# Reading mutations at a nanobody–hydrolase interface

The target is domain 2 of a family 20 glycosyl hydrolase from Lentzea.

Target sequence: MAVRRHDKEPRRRTGQFLLCKGMDIRTIGNAGEAAKLLRRHVHEETGIVLGNSPDGVVMVTHEPAMRGLGEDGYALLVSPNAIMLRAATPAGLLHGVEQLRRLLSPGGRVPAVDLTHLTAPAVAPAWM

Starting nanobody (VHH): QVQLVESGGGLVQAGGSLRLSCAASGFPISDSDKRWYRQAPGKEREWVAAIDREGDNTYYADSVKGRFTISRDNAKNTVYLQMNSLKPEDTAVYYCNVKIYLSLLDSDKYWGQGTQVTVSA

The two are predicted to dock like this:
């Protein structure tokens, strides 16, 4: 069974998510570094500082059971109500955070999308 | 080749005004989100102001709201930051940034080299 390297045609869904002051990131599993990077990206792109809360609607989930995505793969779902980023590895989460940055407008708007990226193993470059 | 060149920085007394310019080449600025950032010595770079690619909406950090105005002139391919009522805490290197959208999934960001603004007490 052939594993696709990358799905480059995400489905645009109806609507958008609006990041607002006072919103929080929720992390599950080994997602702390990805959440830190996401918070930095959102601040740099919009001026908004996201907090941390178990009730946050911006969800970053390290989910080892999703091994089928590959080492650098991720699943990103943006709806009007929530952002959900899931990956089997911390590296996959970092790739997903980078993708989310590319979608982010100055007003905090993110288009609704349902995106699954399957990747061959490649170690992400060290940043900084 | 995309290029951004800032100008208009300098030394000014508190309460004064400066107008920064960011001249863009290699792409029409109407196709980009445009932002100003600043970085003071020993501090992280901070977002200051933005204008979306359509030009319909502007956004400001709370620390500059009411004093700074971002604008653009598509015919001159230039982004501006009008800075009024300047304070010593506005002292920083100011950077122009654009974000150009290549597709739904992809965008590129470009930075100028920065222009120094120094506000004396």
């Amino acid at each position: 069974m052939a594993v696709r390297r990358h799905d480059k045609e995400p489905r645009r869904r109806t609507g958008q998510f609006l990041l607002c002051k006072g919103m929080d990131i929720r992390t599950i599993g080994n997602a702390g570094e990805a959440a830190k990077l996401l918070r930095r990206h959102v601040h740099e792109e919009t001026g908004i500082v996201l907090g941390n809360s178990p009730d946050g609607v911006v969800m970053v989930t390290h989910e080892p059971a999703m091994r089928g995505l590959g080492e650098d793969g991720y699943a990103l779902l943006v709806s009007p109500n929530a952002i959900m980023l899931r990956a089997a590895t911390p590296a996959g989460l970092l790739h997903g955070v980078e993708q989310l940055r590319r979608l982010l407008s100055p007003g905090g708007r993110v288009p609704a999308v349902d995106l699954t990226h399957l990747t061959a193993p490649a170690v992400a470059p060290a940043w900084m | 080749q995309v290029q951004l060149v800032e100008s208009g920085g300098g030394l000014v007394q508190a309460g004064g005004s400066l107008r920064l310019s960011c001249a863009a080449s290699g792409f029409p600025i109407s196709d980009s989100d445009k932002r100003w950032y600043r970085q003071a010595p020993g501090k992280e770079r901070e977002w200051v102001a933005a204008i979306d690619r359509e030009g319909d909406n502007t956004y400001y950090a709370d620390s500059v709201k009411g004093r700074f105005t971002i604008s653009r002139d598509n015919a001159k391919n230039t982004v501006y930051l009008q800075m009024n009522s300047l304070k010593p805490e506005d002292t920083a290197v100011y950077y122009c940034n654009v974000k150009i959208y290549l597709s739904l999934l992809d965008s590129d960001k470009y930075w100028g080299q920065g222009t120094q603004v120094t506000v004396s007490a």

The site combines helical target residues, including Glu45, Gln99 and Arg102, with loops around Pro10 and Pro106 and the strand residues Arg109, Val113 and Leu115. The binder's CDR1 faces target Glu45 and Pro106, CDR2 lies beside Pro106 and Arg109, and CDR3 reaches from Glu45 toward Pro10. Numbering is sequential along each chain and follows no antibody scheme.

The structures here are computed rather than measured, so every effect on binding is a prediction. Each design is made from, and compared with, the best one so far, called the incumbent.

## D52H

What happens when histidine replaces Asp52 in CDR2?

D52H is predicted to be very helpful, and this design becomes the incumbent. Asp52 only grazes target Pro106 and Arg109, whereas His52 packs against both and hydrogen-bonds to the arginine. The ring probably fills this space better while remaining polar. Around target Glu45, binder Lys109 gains packing, while binder Arg35 loses its packing and backbone hydrogen bond.

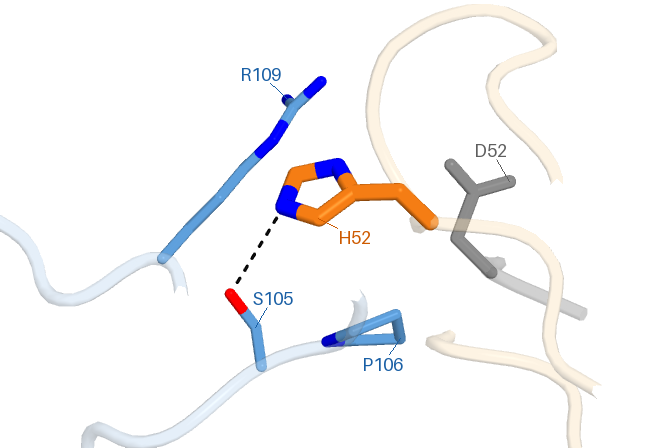
D52H is shown with the old side chain in gray, the new one in orange, and target Ser105, Pro106 and Arg109 in blue. Only one of the repeated predictions is pictured each time, with dashes for its possible hydrogen bonds; the discussion ignores those that don't recur across predictions.

## D33M/L105N

How does the binder fare with methionine at 33 and asparagine at 105?

The pair is predicted to be very harmful and is dropped. In the incumbent, Asp33 rests on target Pro106, and Leu105 lies against target Pro10, Gln99 and Leu115. The new design cannot be placed reliably, so its contacts are unknown. Asparagine may suit that largely nonpolar patch poorly, but either mutation could be responsible.

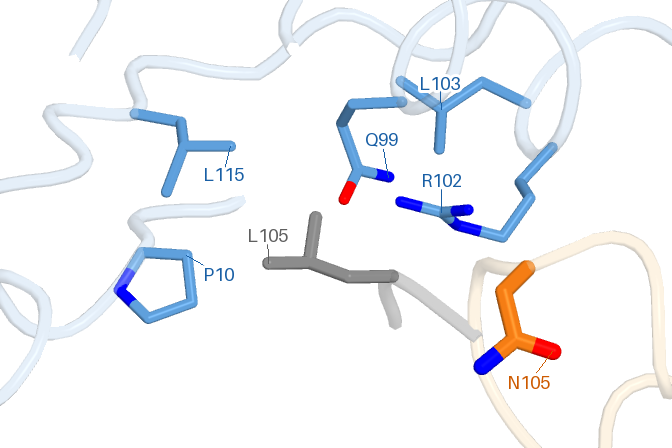
L105N is overlaid on the earlier design's pose, beside target Pro10, Gln99, Arg102, Leu103 and Leu115.

## Y59I

What follows from exchanging Tyr59 in CDR2 for isoleucine?

Y59I is predicted to be strongly harmful, so tyrosine stays. Both side chains pack against target Pro106 and Gly107, but only tyrosine hydrogen-bonds to target Arg109. Nonpolar contact alone seems insufficient here, although the ring's shape may matter as well as its hydroxyl.

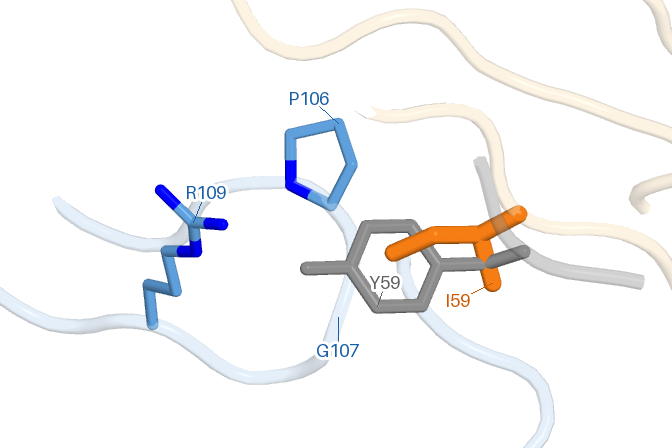
Y59I appears with target Pro106, Gly107 and Arg109.

## N57S/L105I

What is the effect of serine at 57 in CDR2 with isoleucine at 105 in CDR3?

Together they are predicted to be helpful, and both carry forward. Ser57, like the asparagine before it, only brushes target Arg109. Ile105 retains leucine's packing against target Pro10 and Leu115 and its backbone hydrogen bond to target Gln99, though packing against Gln99 is absent in this model. These contacts do not explain the gain, and neither mutation can be credited alone.

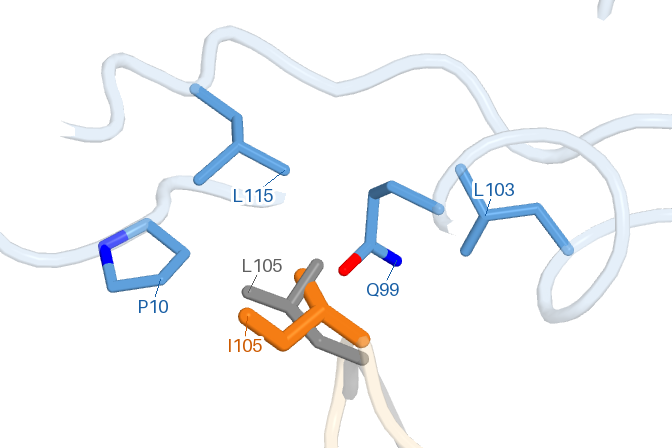
L105I is drawn among target Pro10, Gln99, Leu103 and Leu115.

## L104V

Does shortening the binder's Leu104 to valine make a difference?

L104V is predicted to be harmless but offers no advantage, so the incumbent stands. This CDR3 leucine contacts target Pro10, Arg12 and Val113, while valine packs only against Arg12. The full reach of leucine appears dispensable.

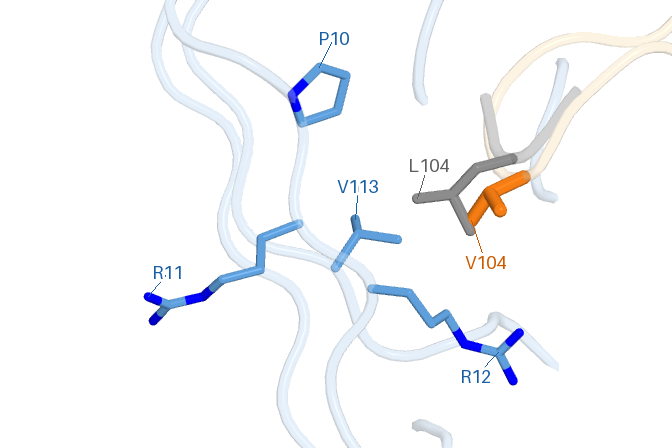
L104V sits beside target Pro10, Arg11, Arg12 and Val113.

## I51V

What comes of trimming Ile51 in CDR2 to valine?

The mutation is predicted to be neutral and is not adopted. Either residue makes only glancing contact with target Pro106, which may be why a methyl group matters little. Binder Lys99 stops packing against target Arg102, without evident cost.

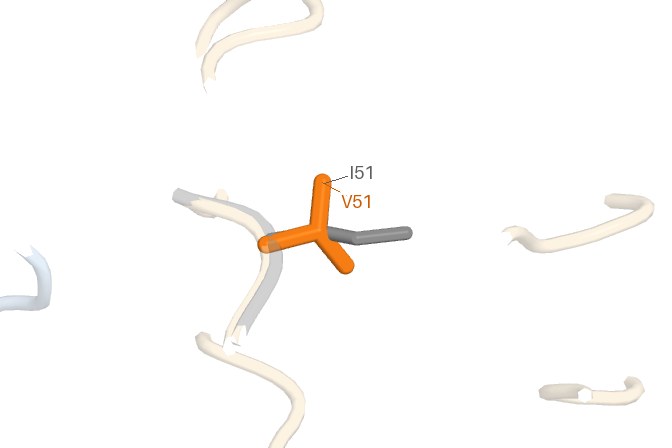
I51V is shown with no target residue near enough to draw.

## D33E/S107T

How do glutamate at 33 in CDR1 and threonine at 107 in CDR3 affect the design?

This combination is predicted to be very harmful, and neither mutation is kept. Glu33 still rests on target Pro106 and adds packing and a hydrogen bond to target Ser105. Thr107, however, loses serine's hydrogen bond to the backbone of target Arg102.

Elsewhere, binder His52 stops packing against target Pro106, binder Arg53 loses its bond to target Ser105, and binder Lys99 switches a bond from the backbone of target Arg101 to that of Arg102. Added bulk at either position may disturb a close fit.

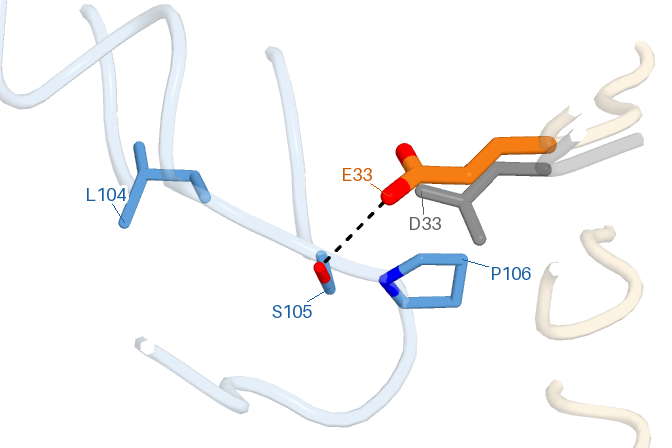
D33E is pictured with target Leu104, Ser105 and Pro106.

## I51W/E54Q

What if CDR2 takes tryptophan at 51 and glutamine at 54?

The change is predicted to be harmful and is set aside. Trp51 remains marginal to target Pro106, and Gln54 loses glutamate's faint contact with target Arg109. The contacts say little about the cause: the large ring might strain the loop, or removing a negative charge might weaken attraction to the arginine.

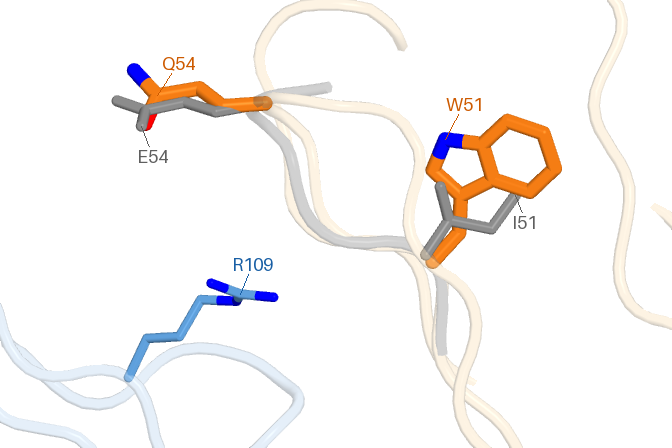
I51W/E54Q is shown with target Arg109.

## E54S/S107D

Where does serine at 54 with aspartate at 107 leave the binder?

These mutations are predicted to be strongly harmful, leaving the incumbent in place. Ser54 has no stable target contact. Asp107 packs against target Arg102 and forms a salt bridge with it, but gives up the hydrogen bond to its backbone. Binder Tyr101 and Ile105 also lose their bonds to target Ser105 and Gln99, respectively.

New salt bridges, including one from binder Asp56 to target Arg109, apparently fail to compensate. Like the threonine design, this suggests that Ser107 helps seat CDR3, though neither isolates it.

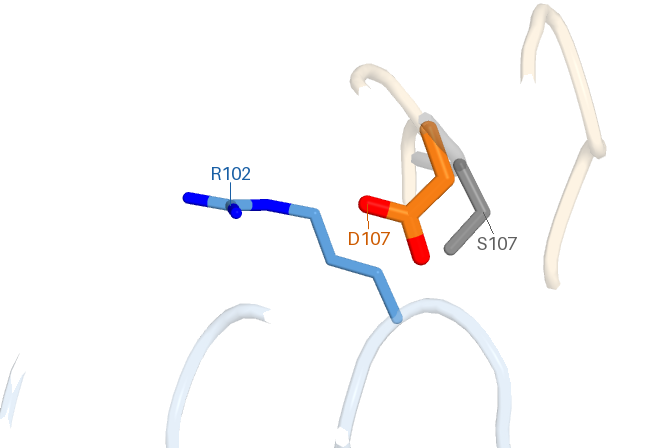
S107D appears next to target Arg102.

## E54Y/I105V

What results from tyrosine at 54 together with valine at 105?

The pair is predicted to be harmless, with no gain to carry forward. Tyr54 skims target Arg12 and Arg109. Val105 keeps target Pro10 and the backbone bond to Gln99 but loses packing against Leu115.

Binder Asp56 and Ser57 gain polar contacts with target Arg109, and binder His52 replaces Arg53 and Tyr101 in bonding to target Ser105. Gains and losses may cancel, and a negative charge at 54 does not appear essential.

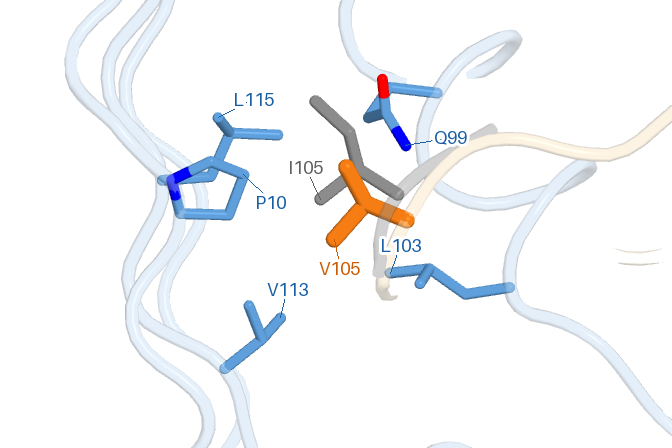
I105V is drawn with target Pro10, Gln99, Leu103, Val113 and Leu115.

## R35I/D106L

How does the design respond to isoleucine at 35 in CDR1 and leucine at 106 in CDR3?

R35I/D106L is predicted to be harmful and is discarded. Arg35 forms a salt bridge with target Glu45, which the uncharged isoleucine scarcely reaches. Position 106 stays on the fringe of target Arg102. The lost charge pair is a plausible cause, although the second mutation and rearranged bonds to target Ser105 may contribute.

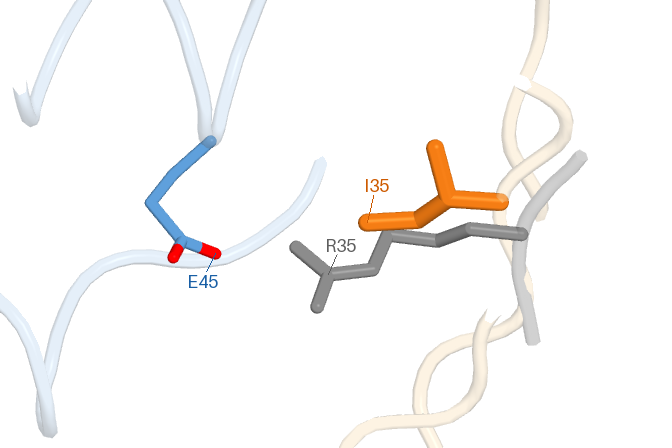
R35I is shown opposite target Glu45.

## L104N

What does asparagine do in place of the binder's Leu104?

It is predicted to be harmful, so leucine remains. Packing against target Pro10, Arg12 and Val113 gives way to light contact with target Arg12 and Leu103. Since the smaller valine is tolerated, nonpolar character probably matters more here than length.

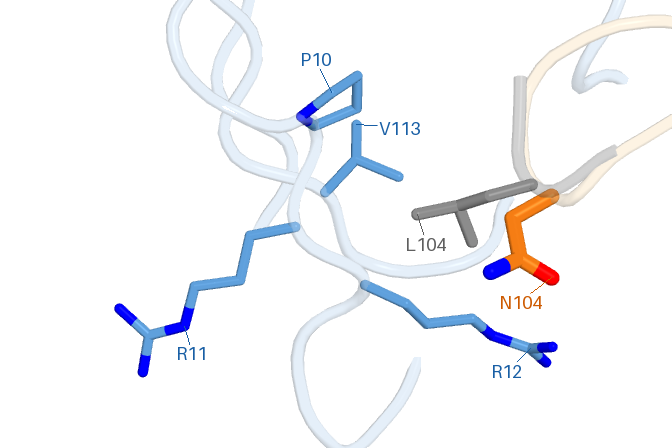
L104N appears among target Pro10, Arg11, Arg12 and Val113.

## G55D/K109S

What happens with aspartate at 55 in CDR2 and serine at 109 in CDR3?

The two are predicted to be helpful together, giving a new incumbent. Gly55 has no lasting target contact, whereas Asp55 forms a salt bridge with target Arg109. Binder Ser109 gives up lysine's packing and salt bridge with target Glu45, but also removes a positive charge near target Arg101. Binder His52 takes over from Arg53 and Tyr101 in bonding to target Ser105. The benefit could reflect added attraction, relieved repulsion or both.

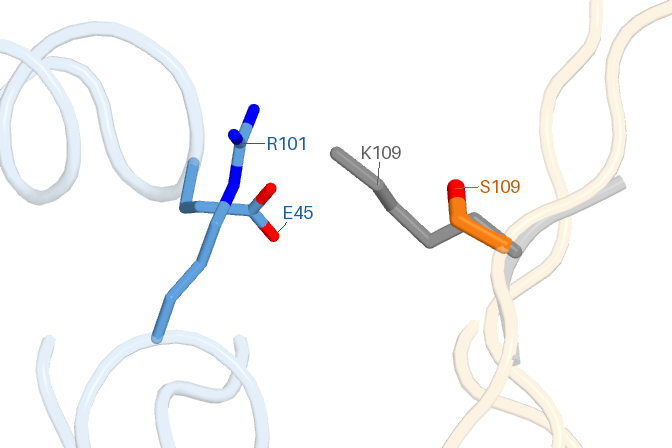
K109S is pictured with target Glu45 and Arg101.

## Y59R/I105V

How does arginine at 59 combine with valine at 105?

The result is predicted to be very harmful, and the incumbent holds. Arg59 retains contact with target Gly107 but loses tyrosine's packing against Pro106 and hydrogen bond to Arg109. Val105 loses packing against target Gln99 while keeping its other contacts. Position 59 is the likelier cause, since Y59I is damaging alone and valine at 105 is tolerated in another pairing.

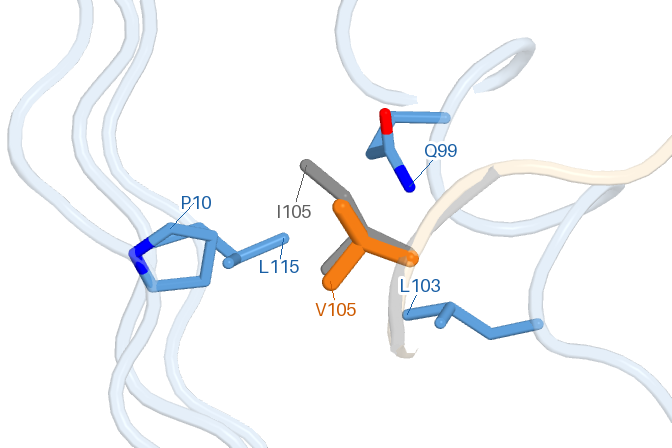
I105V sits beside target Pro10, Gln99, Leu103 and Leu115.

## R35N/D55E

What is the effect of asparagine at 35 with glutamate at 55?

This pairing is predicted to be strongly harmful and is not retained. Glu55 preserves the salt bridge to target Arg109. Asn35 loses both the salt bridge to target Glu45 and the hydrogen bond to its backbone, and binder Lys99 stops packing against target Arg102. New hydrogen bonds to target Ser105 and Arg109 do not appear to compensate. The pattern again points to Arg35, though it is never changed alone.

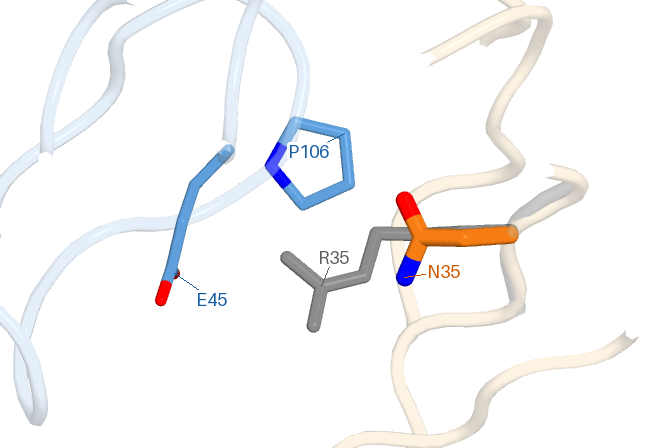
R35N is shown with target Glu45 and Pro106.

## D52H/G55D/N57S/L105I/K109S

The best design overall carries these five mutations. It is predicted to be far better than the starting nanobody, and its interface is modeled with confidence.

Final sequence: QVQLVESGGGLVQAGGSLRLSCAASGFPISDSDKRWYRQAPGKEREWVAAIHREDDSTYYADSVKGRFTISRDNAKNTVYLQMNSLKPEDTAVYYCNVKIYLSLIDSDSYWGQGTQVTVSA

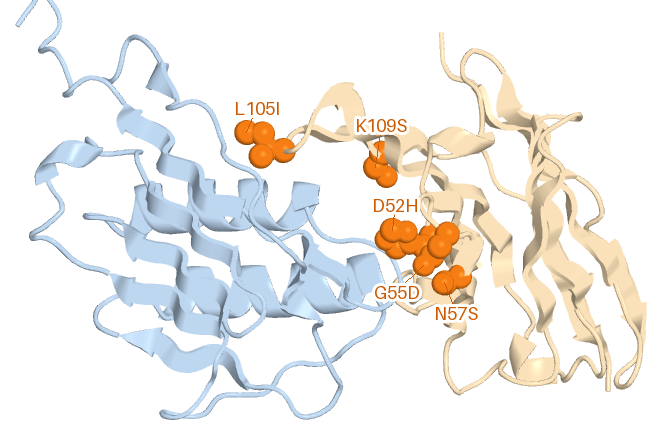
The final complex shows the target in pale blue and the binder in pale orange, with side chains that differ from the start as orange spheres.

## What this target wants from a binder

Around target Pro106 and Arg109, the predictions favor rings that both pack and hydrogen-bond. Binder His52 and Tyr59 have the clearest support, each from a single mutation. An acidic residue at binder position 55 is favored in combination with a small neutral one at 109.

Near target Pro10, the models prefer aliphatic side chains: leucine or valine at binder position 104, and isoleucine at 105, adopted alongside Ser57. Target Glu45 pairs with the binder's long, positive Arg35 and Lys99, and the small Ser107 bonds to the target backbone. Binder Tyr37, Trp47, Ala50, Lys99 and Tyr101 all make contacts, but their alternatives are untested.

The predictions argue against asparagine at 104 and against replacing Tyr59. Paired mutations also caution, less conclusively, against removing Arg35, making 105 polar, or enlarging 33, 51 or 107. Overall, they favor adding contacts that leave the binder's fit against the target backbone largely intact.